The target is a CobE/GbiG C-terminal domain-containing protein from Alphaproteobacteria.

Target sequence: MIAGIGFKSTVTITSFNELFESYIKRYSAFTVATSKEKAINAVFLKFVSTNHLKLVQIEEDAIYNIITPTVSHLSKKFKNVGSFCEAAALAAGGSASKIICERKISSDRLATIAIAETDGD

Starting minibinder sequence: SRLARRVVLEGMKFLEKNAGKDEYDLIDKVFLMAVYNGVAIADFNTEFTRLAKKRKFSPKTQKIVDALILELDLAEINSFN

Modelled complex:
């Protein structure tokens, strides 16, 4: 199980803790994926460290190439990204992975999560 | 910024006048008002959300306003800057 995570630069630890309790624990998705660029955010790195999560960093160009079950209209049309968190989860999970929890957004609207099921070696 | 506020107010007026039309077309046009005026998406989102809390819209307009707020949040989340 892989949790793909996207967020604004203004994200807080409260934003991430909500997603941890509501989705990461529920799906046992203790491998988290985000872009290389987002993975330098201090709040995100603290969240990962505190909860002993495994981090997978995804190249930006890998995000653009992935078809996702949900598509944000403006994001796809003007940023060429249908759903960042779904794309990050699928990129980390590989070609046999699939989304089992479609994009969710934190109540403060600062962070998103999606869960991918891997091939289950 | 004062420019972001002006563009947001113009966008809201546009939505009120056109609330019966295609939702995605209206969302695109309001977003393009920000782009053409050089307003960064984070600034536009902040001002749009702030002013939307202060205004009352008809049910049709409110639906489009809520959809646009979500689209702006997701576009910002998907931005690397």
């Amino acid at each position: 199980m892989i949790a793909g995570i996207g967020f604004k630069s203004t994200v807080t630890i409260t934003s991430f803790n909500e997603l941890f309790e509501s989705y990461i624990k529920r799906y046992s998705a203790f491998t988290v994926a985000t872009s290389k660029e987002k993975a330098i955010n201090a709040v995100f790195l603290k969240f990962v460290s505190t909860n002993h999560l495994k981090l997978v960093q995804i190249e930006e160009d890998a995000i653009y190439n992935i078809i996702t079950p949900t598509v944000s209209h403006l994001s796809k049309k003007f940023k060429n990204v249908g759903s960042f968190c779904e794309a990050a989860a699928l990129a980390a999970g590989g070609s046999a992975s699939k989304i089992i929890c479609e994009r969710k957004i934190s109540s403060d609207r600062l962070a998103t999560i999606a869960i991918a099921e891997t091939d289950g070696d | 910024s004062r420019l972001a506020r002006r563009v947001v107010l113009e966008g809201m007026k546009f939505l009120e006048k056109n609330a019966g039309k295609d939702e995605y077309d209206l969302i695109d046009k309001v977003f393009l008002m920000a782009v053409y005026n050089g307003v960064a998406i984070a600034d536009f989102n902040t001002e749009f959300t702030r002013l939307a809390k202060k205004r009352k819209f008809s049910p049709k307009t409110q639906k489009i306003v809520d959809a646009l707020i979500l689209e702006l949040d997701l576009a910002e989340i998907n931005s690397f800057n």

Every structure and every shift in binding described here comes from computation, not experiment.

The first mutant combines F31→L and E76→D. In the starting design, F31 in the binder's second helix rests against target L74 and F78, while E76 in its fourth helix forms a salt bridge with target K8. Predicted affinity is much lower, and the starting design stays. The mutant cannot be placed reliably on the target, so its contacts are unknown. Both side chains become smaller, which could loosen the hydrophobic packing or strain the salt bridge, but the effects cannot be separated.

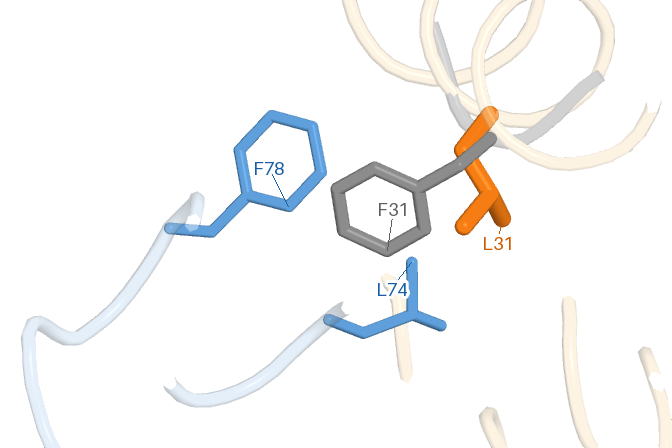
F31→L beside target L74 and F78, with the old side chain in gray, the new one in orange and target residues in blue. Here and below, any dashes link polar atoms that lie close in one sampled model; a bond that most other predictions lack is treated as absent in the text.

The next mutant carries E71→W and L72→F in the fourth helix. Binder E71 hydrogen-bonds to the backbone of target H73 and L74, whereas binder L72 only grazes target L74. The result is a large predicted loss, and neither mutation is kept. No dependable bound structure emerges. Tryptophan cannot accept hydrogen bonds as a carboxylate does, which is a plausible cause, although crowding by the adjacent new rings may also contribute.

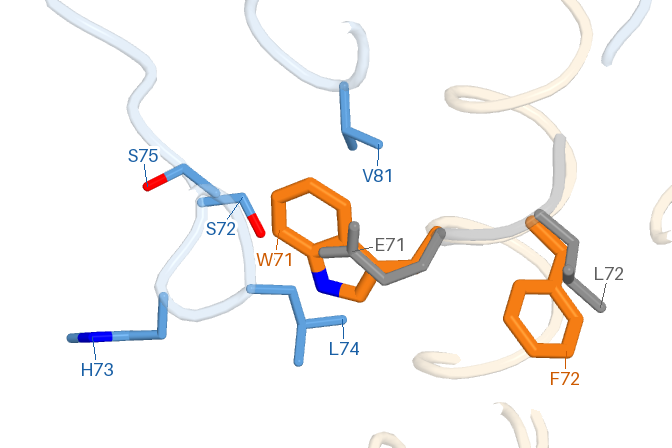
E71→W and L72→F, with target S72, H73, L74, S75 and V81.

L32→I alters a second-helix leucine that touches target F78. The mutation is predicted to be tolerated but brings no clear benefit, so it is not carried forward. Isoleucine meets the same target ring, suggesting that this contact is indifferent to where the aliphatic side chain branches.

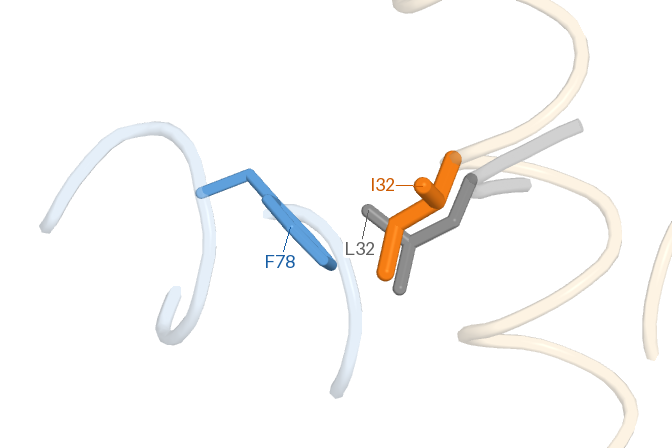
L32→I next to target F78.

L72→M changes only the binder leucine that brushes past target L74. Predicted affinity is about the same, and leucine stays. Methionine makes equally marginal contact, while elsewhere binder I77 picks up target I105. Position 72 probably lies too far toward the edge of the interface for this exchange to matter.

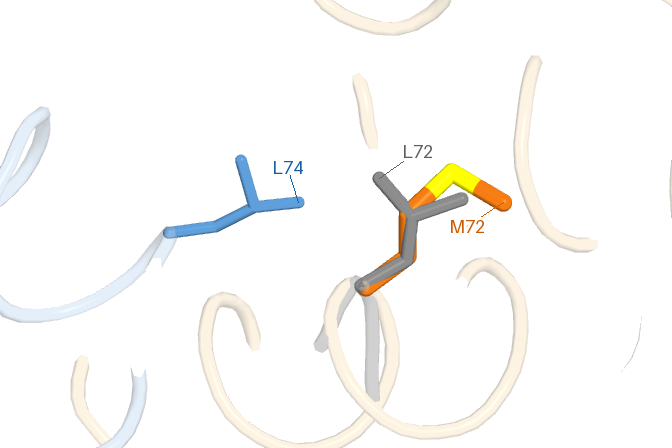
L72→M near target L74.

F31→V and E71→M together replace the binder ring lying on target L74 and F78 and the glutamate bonded to the backbone of target H73 and L74. The pair is predicted to be damaging and is dropped. V31 touches target L74, K77 and F78, and nearby packing shifts, with binder V35 and I41 meeting target F78 in place of binder L32. M71 still lies against target H73 and L74 but makes no hydrogen bonds. Losing those bonds is a likely cost, though the smaller residue at 31 may share the blame.

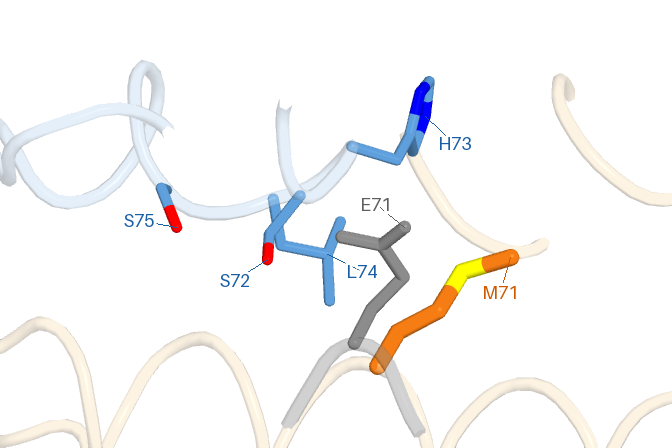
E71→M beside target S72, H73, L74 and S75.

F80→P falls in the binder's C-terminal tail, where the phenylalanine contacts target S35, E60 and F84. There is essentially no change in predicted affinity, and the mutation is not adopted. Proline keeps the contact with target E60 and loses F84, while its backbone hydrogen-bonds to target S35. The new bond or a stiffer tail may offset the lost aromatic packing.

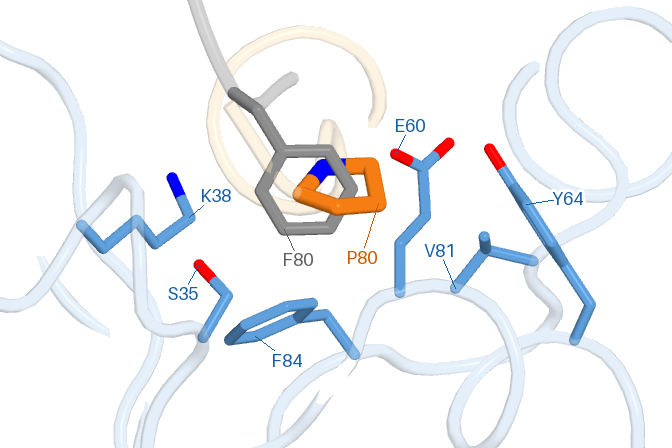
F80→P, with the old binder laid onto the new pose, among target S35, K38, E60 and F84.

D73→Q and I77→F both sit in the fourth helix. Binder D73 forms salt bridges with target K8 and R109. Binder I77 nestles among target G6, F7, K8, L110, A111 and T112, and its backbone hydrogen-bonds to target K38. Predicted affinity falls steeply, so the starting design remains the best design so far. The modelled complex is too uncertain to show new contacts. Glutamine removes the charge that paired with the basic residues, and phenylalanine may fit the isoleucine's pocket poorly; either could be responsible.

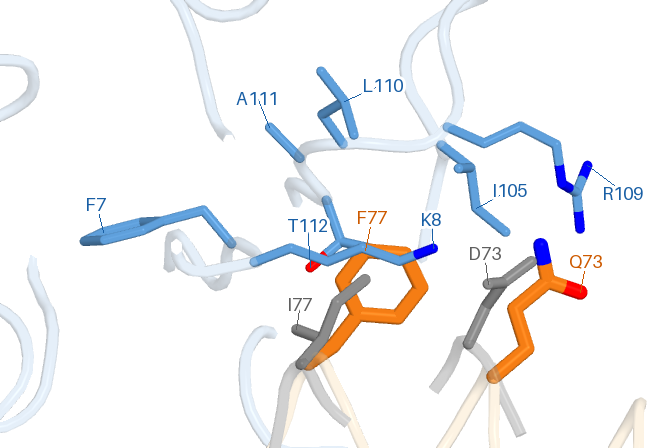
I77→F and D73→Q, with target F7, K8, I105, R109, L110, A111 and T112.

N78→W replaces the asparagine at the end of the binder's fourth helix, which hydrogen-bonds to target S75 and touches V81 and F84. This gives a predicted loss and is set aside. Tryptophan spreads across target I63, Y64, S75, K79, V81 and F84, but the hydrogen bond disappears and binder I77 loses touch with target L110. The broader contact apparently does not make up for a small, well-placed polar group.

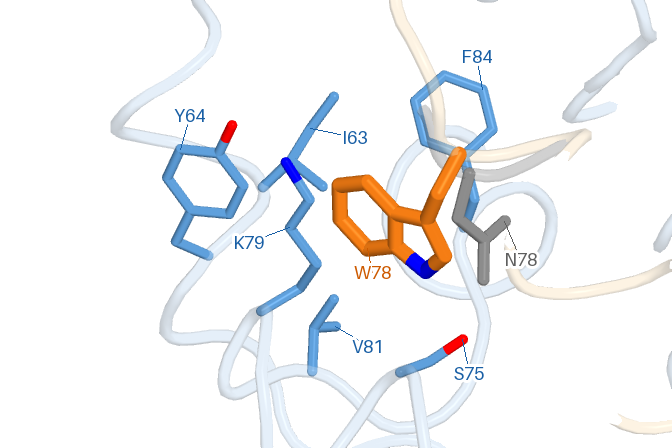
N78→W among target I63, Y64, S75, K79, V81 and F84.

D73→E lengthens the binder acid that bridges target K8 and R109 by one methylene group. Predicted affinity is lower, and aspartate is retained. Glutamate preserves the salt bridge to K8 but no longer pairs with R109. Since the charge is unchanged, the likely issue is geometry: the shorter side chain seems to hold its carboxylate where both basic residues can reach it.

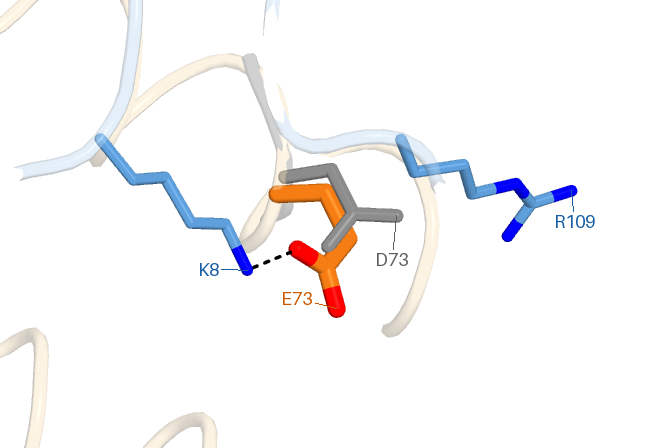
D73→E with target K8 and R109.

F80→V puts a small branched residue in place of the tail phenylalanine that lies against target S35, E60 and F84. The exchange is predicted to be tolerated, with no gain to carry forward. Valine still reaches target E60 and F84, though not S35. Together with the proline mutant, this suggests that binder position 80 does not need an aromatic ring.

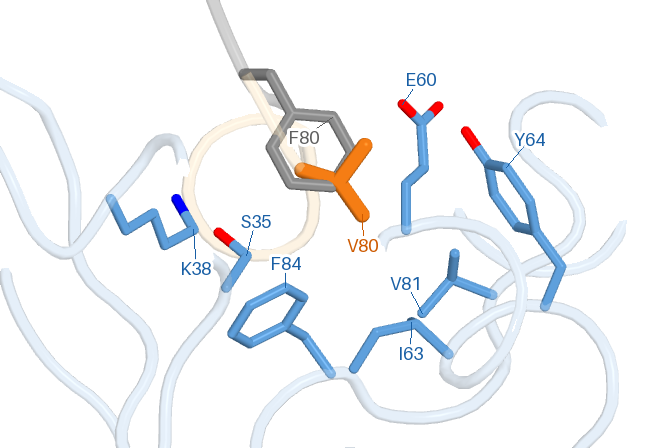
F80→V with target residues including S35, E60 and F84.

Another mutant pairs Y24→L with I77→D. Y24 in the binder's second helix leans on target H73, and I77 occupies the pocket between target residues 6–8 and 110–112. The combination is predicted to be severely damaging and is discarded. It yields no trustworthy binding arrangement. Burying a carboxylate where a hydrocarbon sat is usually costly, making I77→D the likelier cause, but the loss of the tyrosine ring is not tested separately.

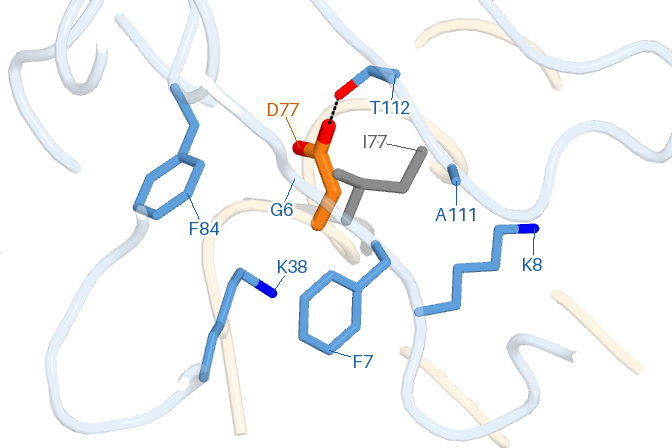
I77→D among target G6, F7, K8, K38, F84, A111 and T112.

I77→Y and N78→F introduce neighboring aromatic residues, replacing the binder's pocket isoleucine and the asparagine that hydrogen-bonds to target S75. A predicted loss follows, and the best design so far is unchanged. Y77 keeps much of the pocket contact and adds hydrogen bonds with the backbone of target F7 and R109. Binder F78 touches target E60, I63, K79 and F84 but has no bond to S75. Binder D73 also stops packing against target R109, and the backbone bond from binder S79 to target K38 gives way to one from E76. A ring can evidently be accommodated at 77, but the rearrangement and the lost S75 bond may outweigh the additions.

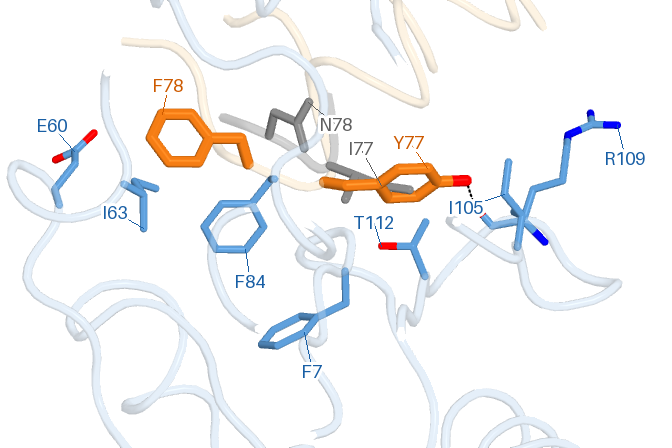
I77→Y and N78→F, with target F7, E60, I63, F84, I105, R109 and T112.

G20→D adds an acid to a binder loop, at a position with no persistent contact with the target. Predicted affinity barely moves, and glycine stays. Aspartate finds no steady partner either, which probably explains why the extra charge makes no difference.

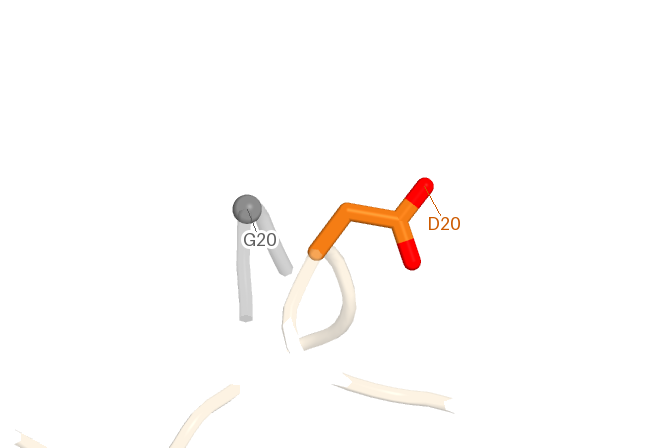
G20→D, with no target residue close enough to be drawn.

N78→D exchanges an amide for a carboxylate of nearly the same shape, at the binder position that hydrogen-bonds to target S75 and contacts V81 and F84. Predicted affinity is much higher, and this mutant becomes the best design so far. Aspartate keeps the S75 bond and the packing against F84, and adds a hydrogen bond to the backbone of F84. That target residue begins a helix, where exposed backbone NH groups commonly favor a negative charge. A short acid probably suits this site better than the neutral asparagine or the aromatic residues tried earlier.

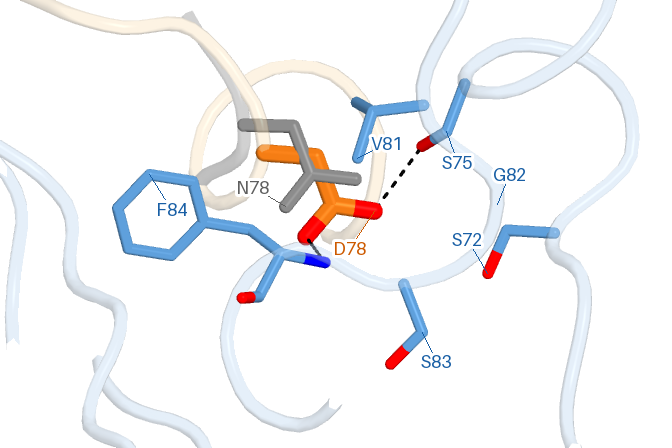
N78→D beside target S72, S75, V81, G82, S83 and F84.

With D78 in place, the next mutant adds E23→P and A75→Y. E23 in the binder's second helix has no lasting target contact, and A75 in the fourth only skims target L74, S75 and K79. The pair is predicted to be advantageous, and both mutations join the best design so far. Y75 lies against target L74 and K79, with a backbone hydrogen bond to K79, and binder I77 gains contact with target I105. P23 remains off the interface. The tyrosine's added packing is the more visible explanation, but proline might help by stiffening the binder, and neither mutation is tested alone.

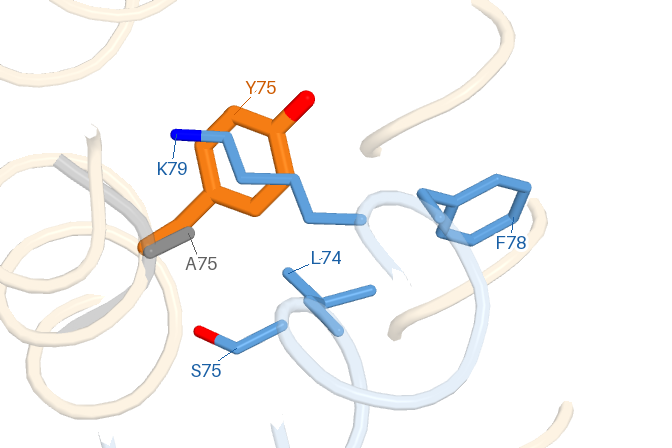
A75→Y with target L74, S75, F78 and K79.

D73→E and D78→Q lengthen two binder aspartates, the first paired with target K8 and R109, the second bonded to target S75 and the backbone of F84. Against the best design so far, the predicted loss is large, and both aspartates stay. E73 retains the K8 salt bridge but merely touches R109. Q78 keeps the hydrogen bonds and even adds one to target S72, while binder L70 and I77 lose contact with target R109 and A111, respectively. D73→E alone gives a smaller predicted loss in the starting design, so glutamine probably adds to the damage. Charge and length at 78 seem to matter beyond hydrogen bonding alone.

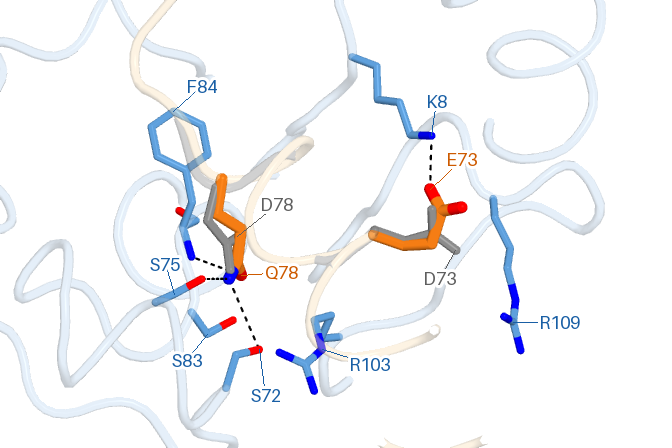
D78→Q and D73→E, with target K8, S72, S75, S83, F84, R103 and R109.

D28→V and L74→F alter both contacting helices. Binder D28 hydrogen-bonds to target H73 and forms a salt bridge with K77, while binder L74 rests on target S72 and R103. Predicted affinity is lower, and neither mutation is kept. V28 only touches target K77, without either polar interaction. F74 extends its contacts to target I105 and T112, but binder L70 separates from target R109. The missing acid is a plausible cause, although the ring's own effect could go either way.

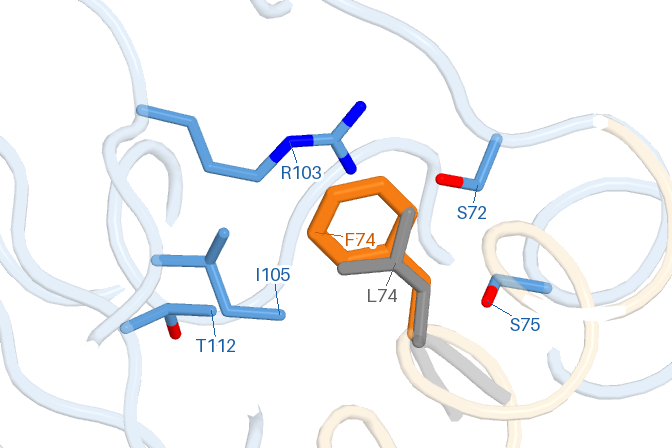
L74→F among target S72, S75, R103, I105 and T112.

The best design overall carries E23→P, A75→Y and N78→D. Its predicted affinity is much higher than that of the starting design, and its interface is modelled with confidence.

Final sequence: SRLARRVVLEGMKFLEKNAGKDPYDLIDKVFLMAVYNGVAIADFNTEFTRLAKKRKFSPKTQKIVDALILELDLYEIDSFN

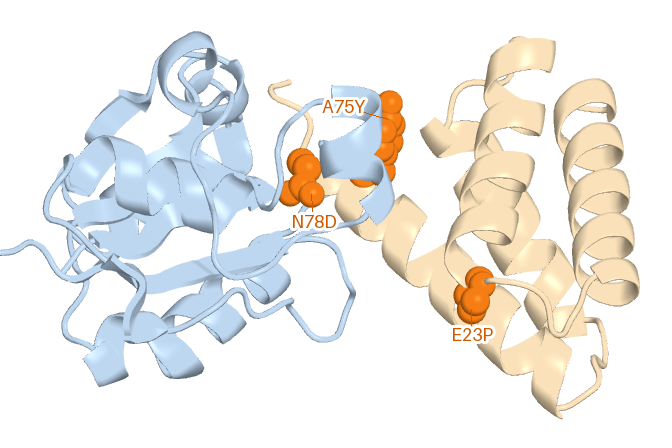
The whole final complex, with the target in pale blue, the binder in pale orange and the side chains that differ from the start as orange spheres.

The predictions favor a binder whose fourth helix presents precisely placed acids around a hydrophobic anchor. The clearest preferences, each supported by a single mutation, are aspartate at 78, facing target S75 and the backbone of F84, and aspartate at 73, between target K8 and R109. Isoleucine at 77 appears to be the anchor, and glutamate at 71 engages the backbone of target H73 and L74. Both are worth keeping, as is binder E76 opposite target K8, although the evidence for all three comes from paired mutations. Tyrosine at 75, covering target L74 and K79, is favored in combination with proline at 23.

On the second helix, the predictions favor retaining an acid at 28 for target H73 and K77, and phenylalanine at 31 for target L74 and F78, again on paired evidence. Binder positions 20, 32, 72 and 80 tolerate the single substitutions tried. The changes to avoid are a longer acid at 73, a bulky or neutral residue at 78 and, less certainly, a charge or ring at 77 or a hydrophobic replacement for the acids at 28 and 71. Wider contact is not predicted to help in any mutant that gives up these polar interactions.